The target is an ArnR1-like winged helix-turn-helix domain-containing protein from a Candidatus Bathyarchaeota archaeon.

Target sequence: MAVNKSSGNSHRGRLDIISDILEASRRKVRKTQLMYRCNLSFKQVEHYLGFLLERKLLCHVDGDPCTFKITSKGERFLQAYKSLLRLMG

Starting nanobody, numbered sequentially along the chain: QVQLVESGGGLVQAGGSLRLSCTASGRTDGIQFMAWFRQAPGKEREFLATVLWEDGDTYYMDSVKGRFTISRDKGKNTVYLQMDSLKPEDTAVYYCTAIVVGKTTKTYWGQGTQVTVSS

Backbone model:
């Protein structure tokens, strides 16, 4: 089985994607903008938005289920994650 | 100010297990991540695993995934590293770190605990 690697790389890649999404959502953004700006497939963006909304790192805005913005909790997470990345380098 | 104290290191035979603990004290109300790193003699410090403090999500390096488990007990302000199936190449000083967000973002390190795995 040749798929025994990349889980650690996937976690680093996942956290990088999360950081990119949070960064891109400092101003309100639409789902399709996130797909383009963060190089995500539809399946990927649905997955990450679900995760971020569940943990309240993003929120919906303007009563529109397709428009998102980073929350205060999301800002704190992003700051901490950037610090962790420097330690991981 | 956050103080981190590691414990649980020691000498163990290859194939054995150890559980490291790291207790945070002081102003701990802004902890966002706690993590484990290690540094073997003559090598660069290596990230192993992290836990997102609030909801317990974990992330691991491939080199330790499946053998090491990070967990936390928020009530005790303690993060753990359960290390199983230990190998001589796991010999290192193990460090706990906490990333804390308040008015600024601060990184705190423990003193380290030695783990030695013999054959």
């Amino acid at each position: 089985m040749a798929v025994n690697k990349s889980s650690g790389n996937s976690h680093r890649g996942r956290l990088d994607i999360i950081s990119d999404i949070l960064e891109a959502s400092r101003r309100k953004v639409r789902k399709t903008q996130l797909m383009y700006r963060c190089n995500l497939s539809f399946k990927q963006v649905e997955h990450y938005l679900g995760f971020l909304l569940e943990r309240k790192l993003l929120c919906h805005v303007d009563g529109d289920p397709c428009t998102f913005k980073i929350t205060s909790k999301g800002e704190r997470f992003l700051q901490a994650y950037k610090s962790l990345l420097r330690l991981m380098g | 100010q956050v103080q981190l104290v590691e414990s649980g290191g020691g000498l163990v035979q290859a194939g054995g297990s150890l559980r490291l603990s790291c207790t945070a004290s002081g102003r701990t109300d802004g902890i966002q991540f706690m993590a484990w790193f290690r540094q073997a003699p003559g090598k660069e410090r290596e990230f192993l695993a992290t836990v997102l403090w609030e909801d317990g999500d974990t992330y691991y390096m491939d080199s330790v995934k499946g053998r090491f488990t990070i967990s936390r007990d928020k009530g005790k302000n303690t993060v753990y590293l359960q290390m199983d199936s230990l190998k001589p190449e796991d010999t290192a000083v193990y460090y706990c770190t906490a990333i804390v967000v308040g008015k600024t973002t601060k990184t705190y390190w423990g003193q380290g605990t030695q783990v030695t795995v013999s054959s």

All structures and binding outcomes here are computed predictions, not measurements.

Does F33W/I99L favour binding or disfavour it? The binder's Phe33, in CDR1, sits against target Phe77, Ala80, Tyr81 and Leu84, while its Ile99, in CDR3, meets Ala80, Ser83 and Leu84. The prediction strongly disfavours the pair. The variant has no reliable placement on the target, though tryptophan may be too bulky for this helical surface.

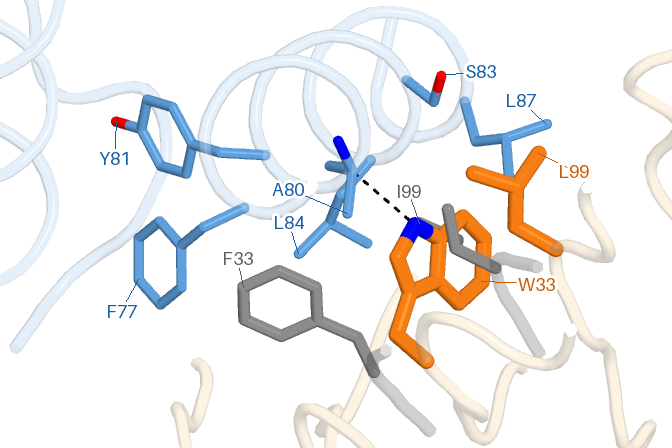
F33W/I99L near target Phe77, Ala80 and Leu84, with old side chains gray, new ones orange and target residues blue. These views use one predicted model apiece and draw its polar contacts as dashes; the text goes by what most predictions agree on, which may be fewer bonds.

Where does F33M/I99Y/V101N stand against the starting design? It changes the same two positions plus CDR3's Val101, which touches target Arg76 and Ala80. It is predicted to fall far behind, with no trustworthy pose. Removing one ring, adding another and making the valine site polar may disrupt a fitted hydrophobic patch.

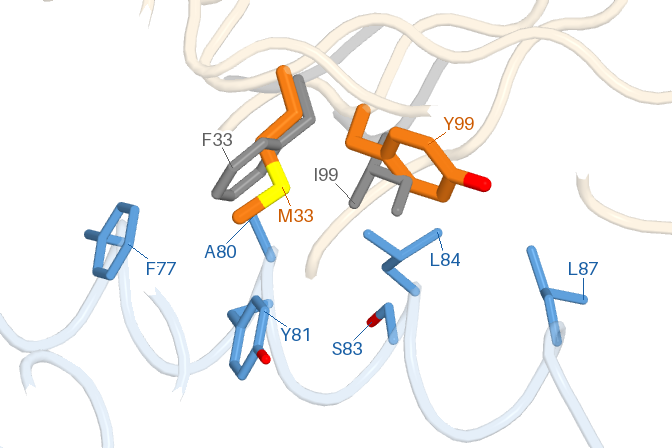
F33M/I99Y beside target Phe77, Tyr81 and Leu84.

Is there any binding benefit from F33K/L52M/I99M? Alongside binder Phe33 and Ile99, this replaces CDR2's Leu52, a neighbour of target Phe77. None is predicted: it is a large liability. The geometry is uncertain, but burying a lysine among hydrophobic residues would be costly.

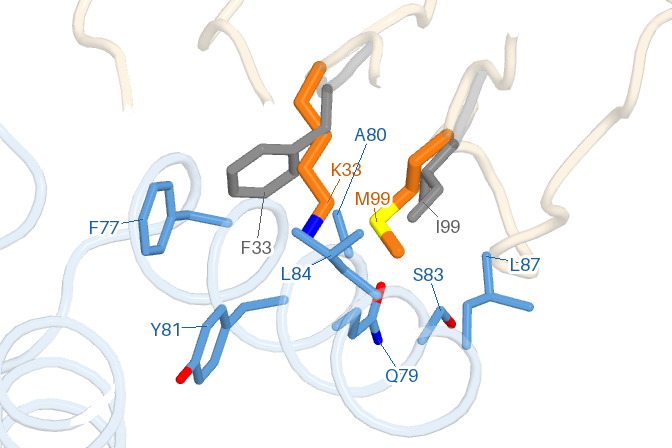
F33K/I99M laid onto the earlier pose, near target Phe77, Ala80 and Leu84.

Does D55A/I99S help binding or hinder it? Binder Asp55, in CDR2, forms a salt bridge with target Arg55, and binder Ile99 covers target Ala80 and Leu84. It hinders predicted binding, and no dependable pose emerges. Both side chains shrink, so lost charge pairing or lost hydrophobic cover could be responsible.

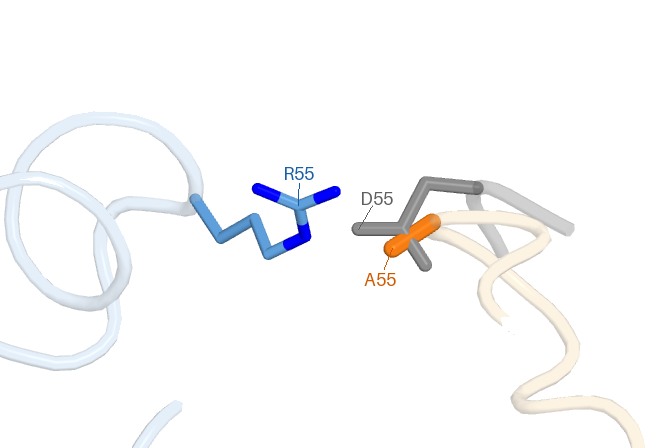
D55A laid onto the earlier pose, beside target Arg55.

How does Y59I/T107Y compare with the starting design? CDR2's Tyr59 rests against target His11 and Leu15, and CDR3's Thr107 against Leu87. Its predicted binding trails by a long way. Without a credible structure, losing one ring and gaining another are equally plausible causes.

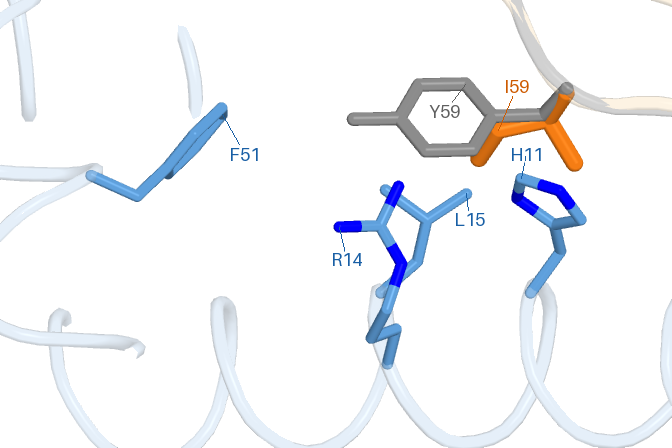
Y59I laid onto the earlier pose, near target His11, Arg14 and Leu15.

Is anything gained from F33Y/Y59R/V101Y? These binder residues span all three loops, touching target Phe77, Leu15 and Arg76 respectively, among others. No, the computed loss is large, and the pose is unresolved. An added hydroxyl, an added charge and extra bulk are all suspects.

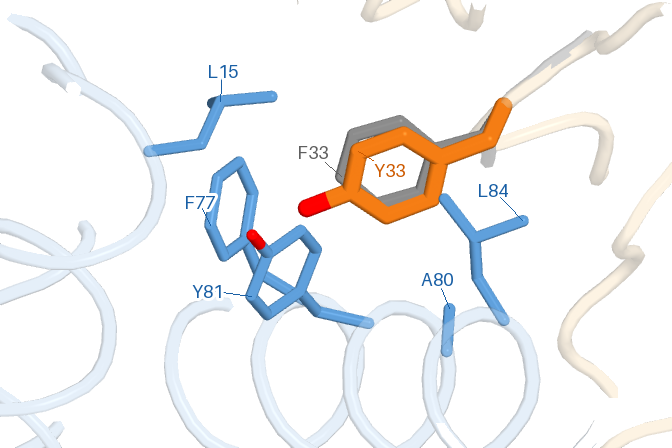
F33Y among target Leu15, Phe77, Tyr81 and Leu84.

Does D57R/I99L/V101M work for binding or against it? CDR2's Asp57 only grazes target Phe51, while binder Ile99 and Val101 share target Ala80. The prediction goes heavily against it. No pose is dependable, but either the charge reversal or the reshaped CDR3 side chains could spoil the fit.

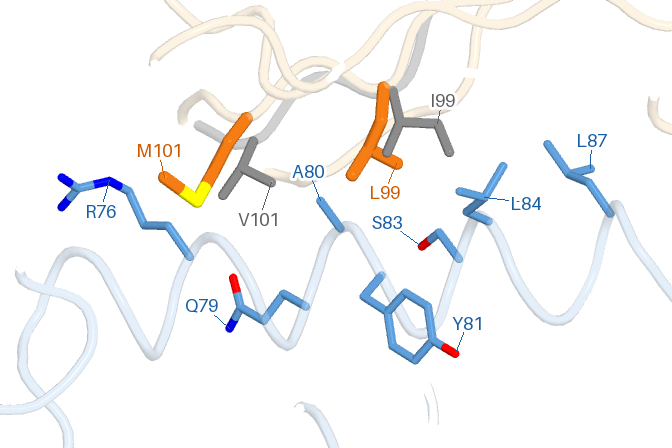
I99L/V101M laid onto the earlier pose, along target Arg76, Ala80 and Leu84.

Where does F33Y/T97N land relative to the start? Binder Phe33 lies in the patch around target Phe77 and Tyr81, and CDR3's Thr97 just brushes Leu87. It lands far behind in predicted binding, without a settled pose. Since Thr97 makes so little contact, the tyrosine hydroxyl is a natural suspect, although asparagine could disturb the loop's base.

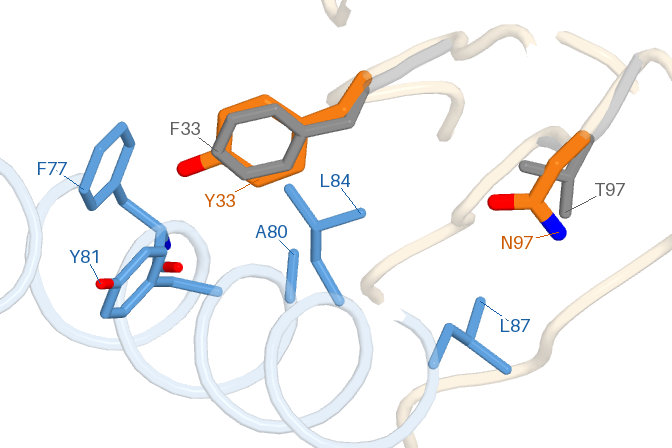
F33Y/T97N laid onto the earlier pose, near target Phe77, Tyr81 and Leu87.

Does any benefit come from D55L/K103T? Binder Asp55 pairs with target Arg55, while CDR3's Lys103 has no lasting contact. Yes, there is a predicted benefit, and this becomes the best design so far. The new Leu55 lies against target Arg55 without the salt bridge, and Thr103 finds no steady partner. Binder Gln32, Phe47 and Asp57 gain contact with target Arg76, Leu84 and Phe51 respectively. Leucine may suit the hydrocarbon stem of arginine, though neither replacement is tested alone.

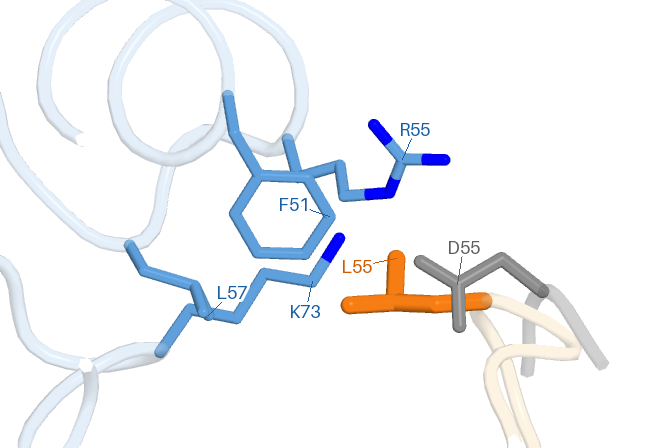
D55L beside target Phe51, Arg55, Leu57 and Lys73.

Does Q32L/F33Y favour binding or disfavour it? CDR1's Gln32 now touches target Arg76 and Ala80, and its neighbour Phe33 reaches Leu15 as well as its usual patch. Predicted binding is strongly disfavoured. The variant cannot be placed with confidence, but the recurring tyrosine adds to the suspicion about its hydroxyl.

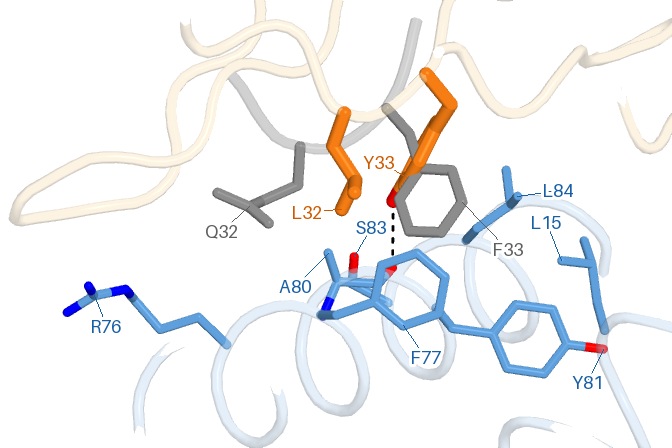
Q32L/F33Y near target Arg76, Phe77 and Ala80.

Where does D57R/Y59M stand against the best design so far? Binder Asp57 makes salt bridges with target Arg14 and Arg55 and touches Phe51, while binder Tyr59 meets Leu15. The two designs are predicted to be about level, so the variant is not kept. In a shifted pose, Arg57 retains target Phe51 but sits near the like-charged Arg14. Binder Met59 touches target Leu15 and Met88, and binder Leu55 gains Phe51. Added hydrophobic contact may offset the poorer charge match.

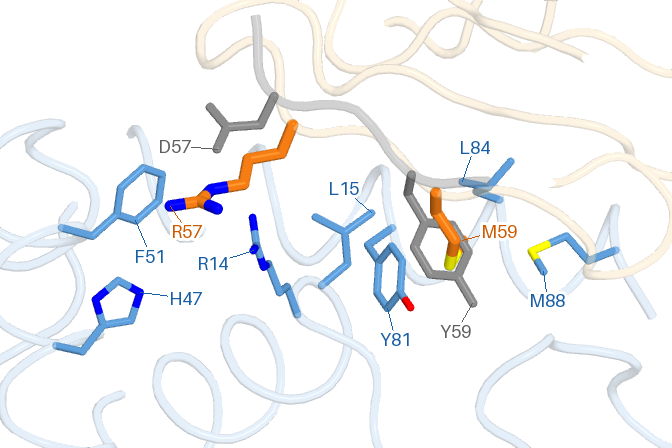
D57R/Y59M near target Arg14, Leu15, Phe51 and Met88.

Is there any advantage in Y59L/V101E/T107L? Binder Tyr59 touches target Leu15, Val101 meets Arg76, Gln79 and Ala80, and Thr107 meets Leu87. None: the modelled penalty is large, and the pose uncertain. Glutamate could in principle pair with target Arg76, but a nonpolar side chain may fit here better.

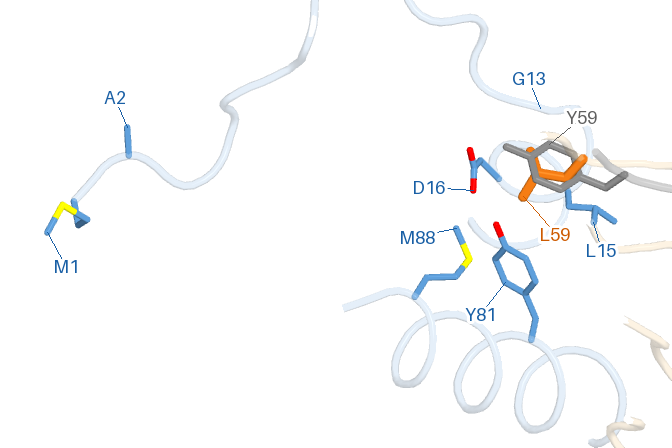
Y59L near target Leu15, Tyr81 and Met88.

Does F33I/L52A help binding or hinder it? Binder Phe33 and Leu52 both lean on target Phe77, with Phe33 also covering Leu15, Ala80, Tyr81 and Leu84. It helps predicted binding greatly, and both replacements are carried forward. Ile33 keeps all those partners but Leu15, and Ala52 still touches Phe77.

Binder Gln32 gains a hydrogen bond to the target's Phe77 backbone, and binder Glu54 and Leu55 reach target Lys73 and Ile18. Binder Asp57, Tyr59 and Thr107 give up their links to target Arg55, Leu15 and Leu87 respectively. The smaller side chains may relieve crowding and let CDR2 settle closer.

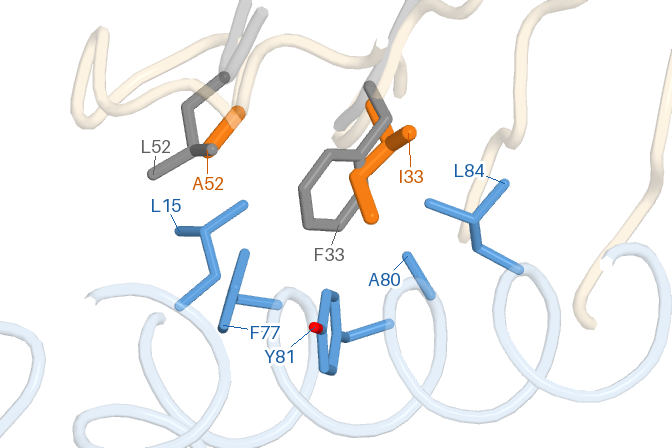
F33I/L52A around target Phe77, Tyr81 and Leu84.

How does A52L/L55D, which restores two starting residues, compare with the best design so far? Binder Ala52 touches target Phe77, while binder Leu55 nestles among target Ile18, Phe51, Arg55, Leu57 and Phe77, with a backbone hydrogen bond to Arg55. The variant is predicted to fall far behind.

Leu52 still meets Phe77, and Asp55 touches Arg55 and pairs with target Lys73, but the hydrophobic cluster is gone. Binder Ile33 also loses Phe77, and several contacts revert to their earlier pattern. Ile33 alone evidently cannot sustain the previous gain, which suggests that Ala52, Leu55 or both matter.

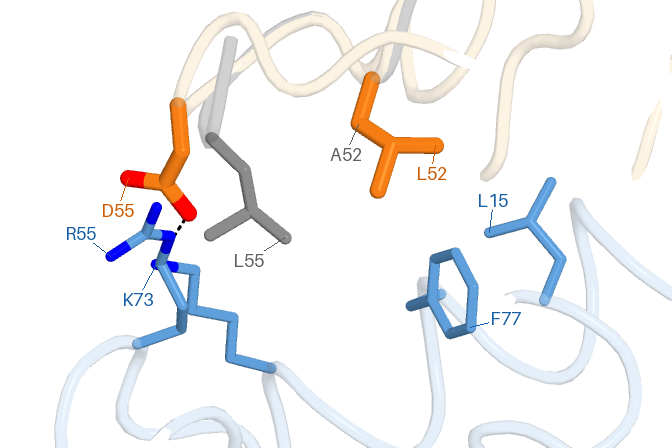
A52L/L55D near target Arg55, Lys73 and Phe77, with the old binder laid onto the new pose.

Is anything gained from T105V/T107V? Both CDR3 threonines skim the target, the first at Gln79 and Ser83, the second at Ser83 and Leu87. The prediction shows no real benefit or harm, and the pair is dropped. Val107 meets Leu87 more fully, while Val105 stays marginal. Valine is close to threonine in shape, and these hydroxyls seem dispensable.

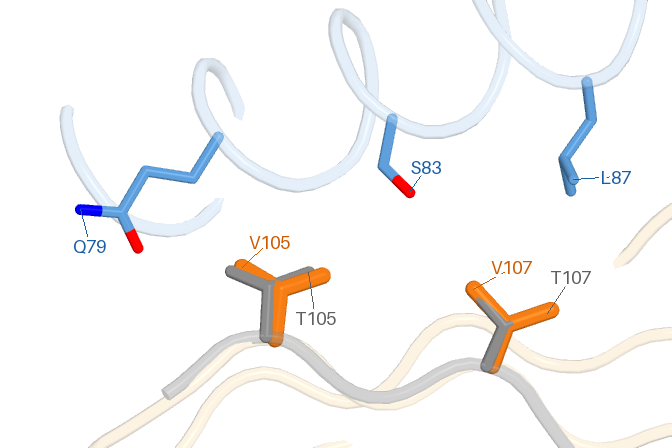
T105V/T107V beside target Gln79, Ser83 and Leu87.

Does I33F/E54D/T105L work for binding or against it? Binder Ile33 covers the patch around target Phe77, CDR2's Glu54 touches Lys73 and makes a backbone hydrogen bond to Arg55, and binder Thr105 grazes Gln79 and Ser83. It works in favour of predicted binding and becomes the best design so far.

Phe33 regains target Leu15, Asp54 keeps the hydrogen bond and forms a salt bridge with Lys73, and Leu105 rests against Gln79 and Ser83. Binder Gln32 loses its hydrogen bond, and framework Phe37 and Phe47 lose target Leu84. Each replacement adds an interaction, so any could contribute. The earlier gain apparently does not require isoleucine at position 33.

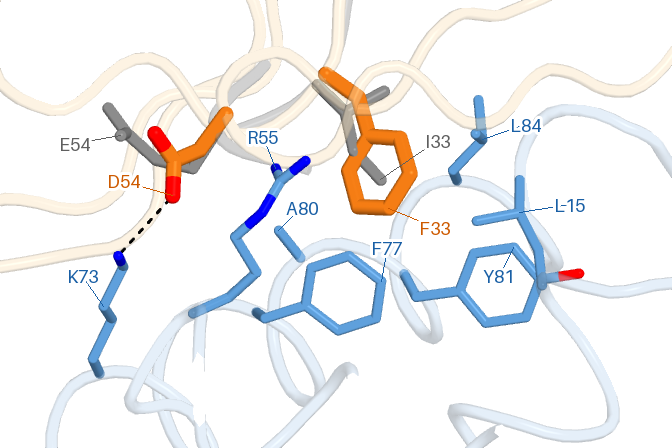
I33F/E54D near target Leu15, Arg55, Lys73 and Phe77.

Where does Q32W/F33Y/I99F stand against that design? Binder Gln32, Phe33 and Ile99 all converge on target Ala80. It stands far behind in the prediction, with no convincing pose. Three larger side chains probably overcrowd this face of the helix.

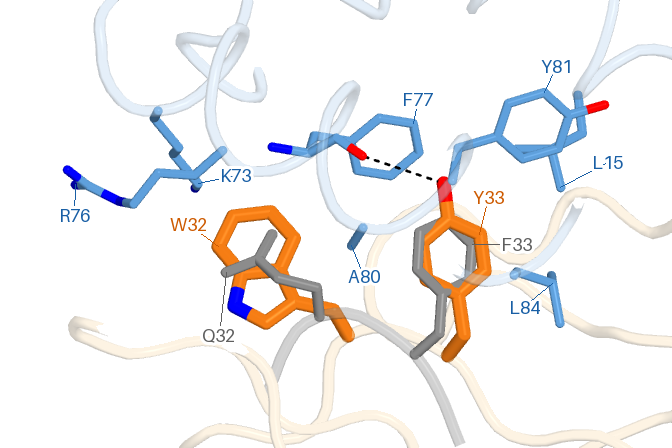
Q32W/F33Y near target Arg76, Phe77 and Ala80.

Is there any binding benefit from F33Y/T107N? Binder Phe33 occupies its hydrophobic patch, and Thr107 lightly brushes target Ser83 and Leu87. None: it is a predicted liability. Tyr33 hydrogen bonds to the target's Phe77 backbone but loses Leu15, and Asn107 hydrogen bonds to Ser83. The new bonds may not repay the cost of stripping water from polar groups.

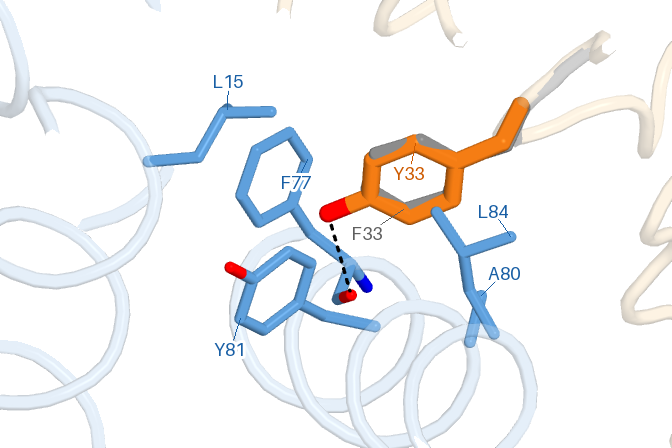
F33Y beside target Leu15, Phe77 and Tyr81.

Does F33Y/Y59L/V101E favour binding or disfavour it? Binder Phe33 holds the same patch, while Tyr59 now touches target Met88 and Val101 touches Arg76. It strongly disfavours computed binding. Tyr33 keeps its neighbours and bonds to the Phe77 backbone, Leu59 moves to target Tyr81, and Glu101 meets Arg76 without a salt bridge. Binder Asp54 also loses its pairing with target Lys73. Poorly compensated polar groups may be unsettling the wider interface.

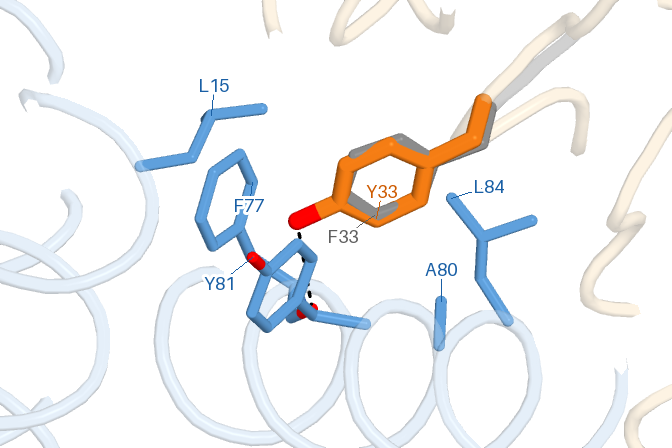
F33Y among target Phe77, Ala80, Tyr81 and Leu84.

The best design overall carries L52A/E54D/D55L/K103T/T105L. It is predicted to bind far better than the start, with a confidently modelled interface.

Final sequence: QVQLVESGGGLVQAGGSLRLSCTASGRTDGIQFMAWFRQAPGKEREFLATVAWDLGDTYYMDSVKGRFTISRDKGKNTVYLQMDSLKPEDTAVYYCTAIVVGTTLKTYWGQGTQVTVSS

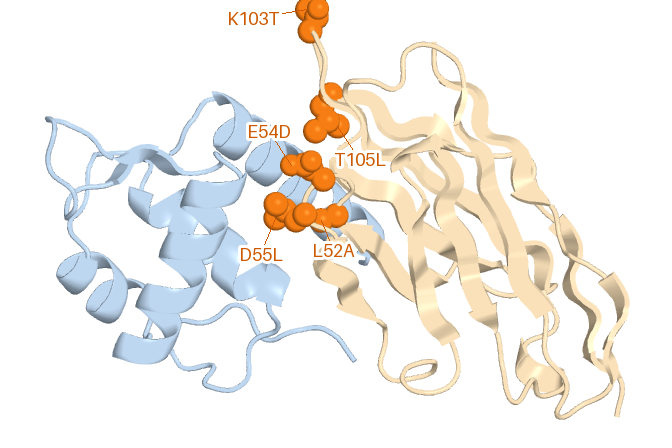
The final complex, with the target pale blue, the binder pale orange and side chains that differ from the start as orange spheres.

The predictions favour a binder that covers the target's helical face at Phe77, Ala80, Tyr81 and Leu84 with closely fitting nonpolar side chains. Binder position 33 accepts phenylalanine or isoleucine, supported by Ile99 and Val101. In CDR2, they favour a small residue at 52 together with leucine at 55, which reaches target Phe51, Arg55, Leu57 and Phe77. Around this core, binder Asp54 and Asp57 pair with target Lys73 and Arg14, though Asp57 appears replaceable. Binder Leu105 covers target Gln79 and Ser83, and framework Phe37, Phe47 and Trp109 cover Leu87 and Met88.

The predictions argue against extra bulk or polarity in the core. Every variant with tyrosine at 33 fares worse, as does every one that replaces Ile99 or Val101, although these replacements always come with others. On this target, a snug hydrophobic fit with complementary charges around it is expected to count for more than an extra hydrogen bond at the centre.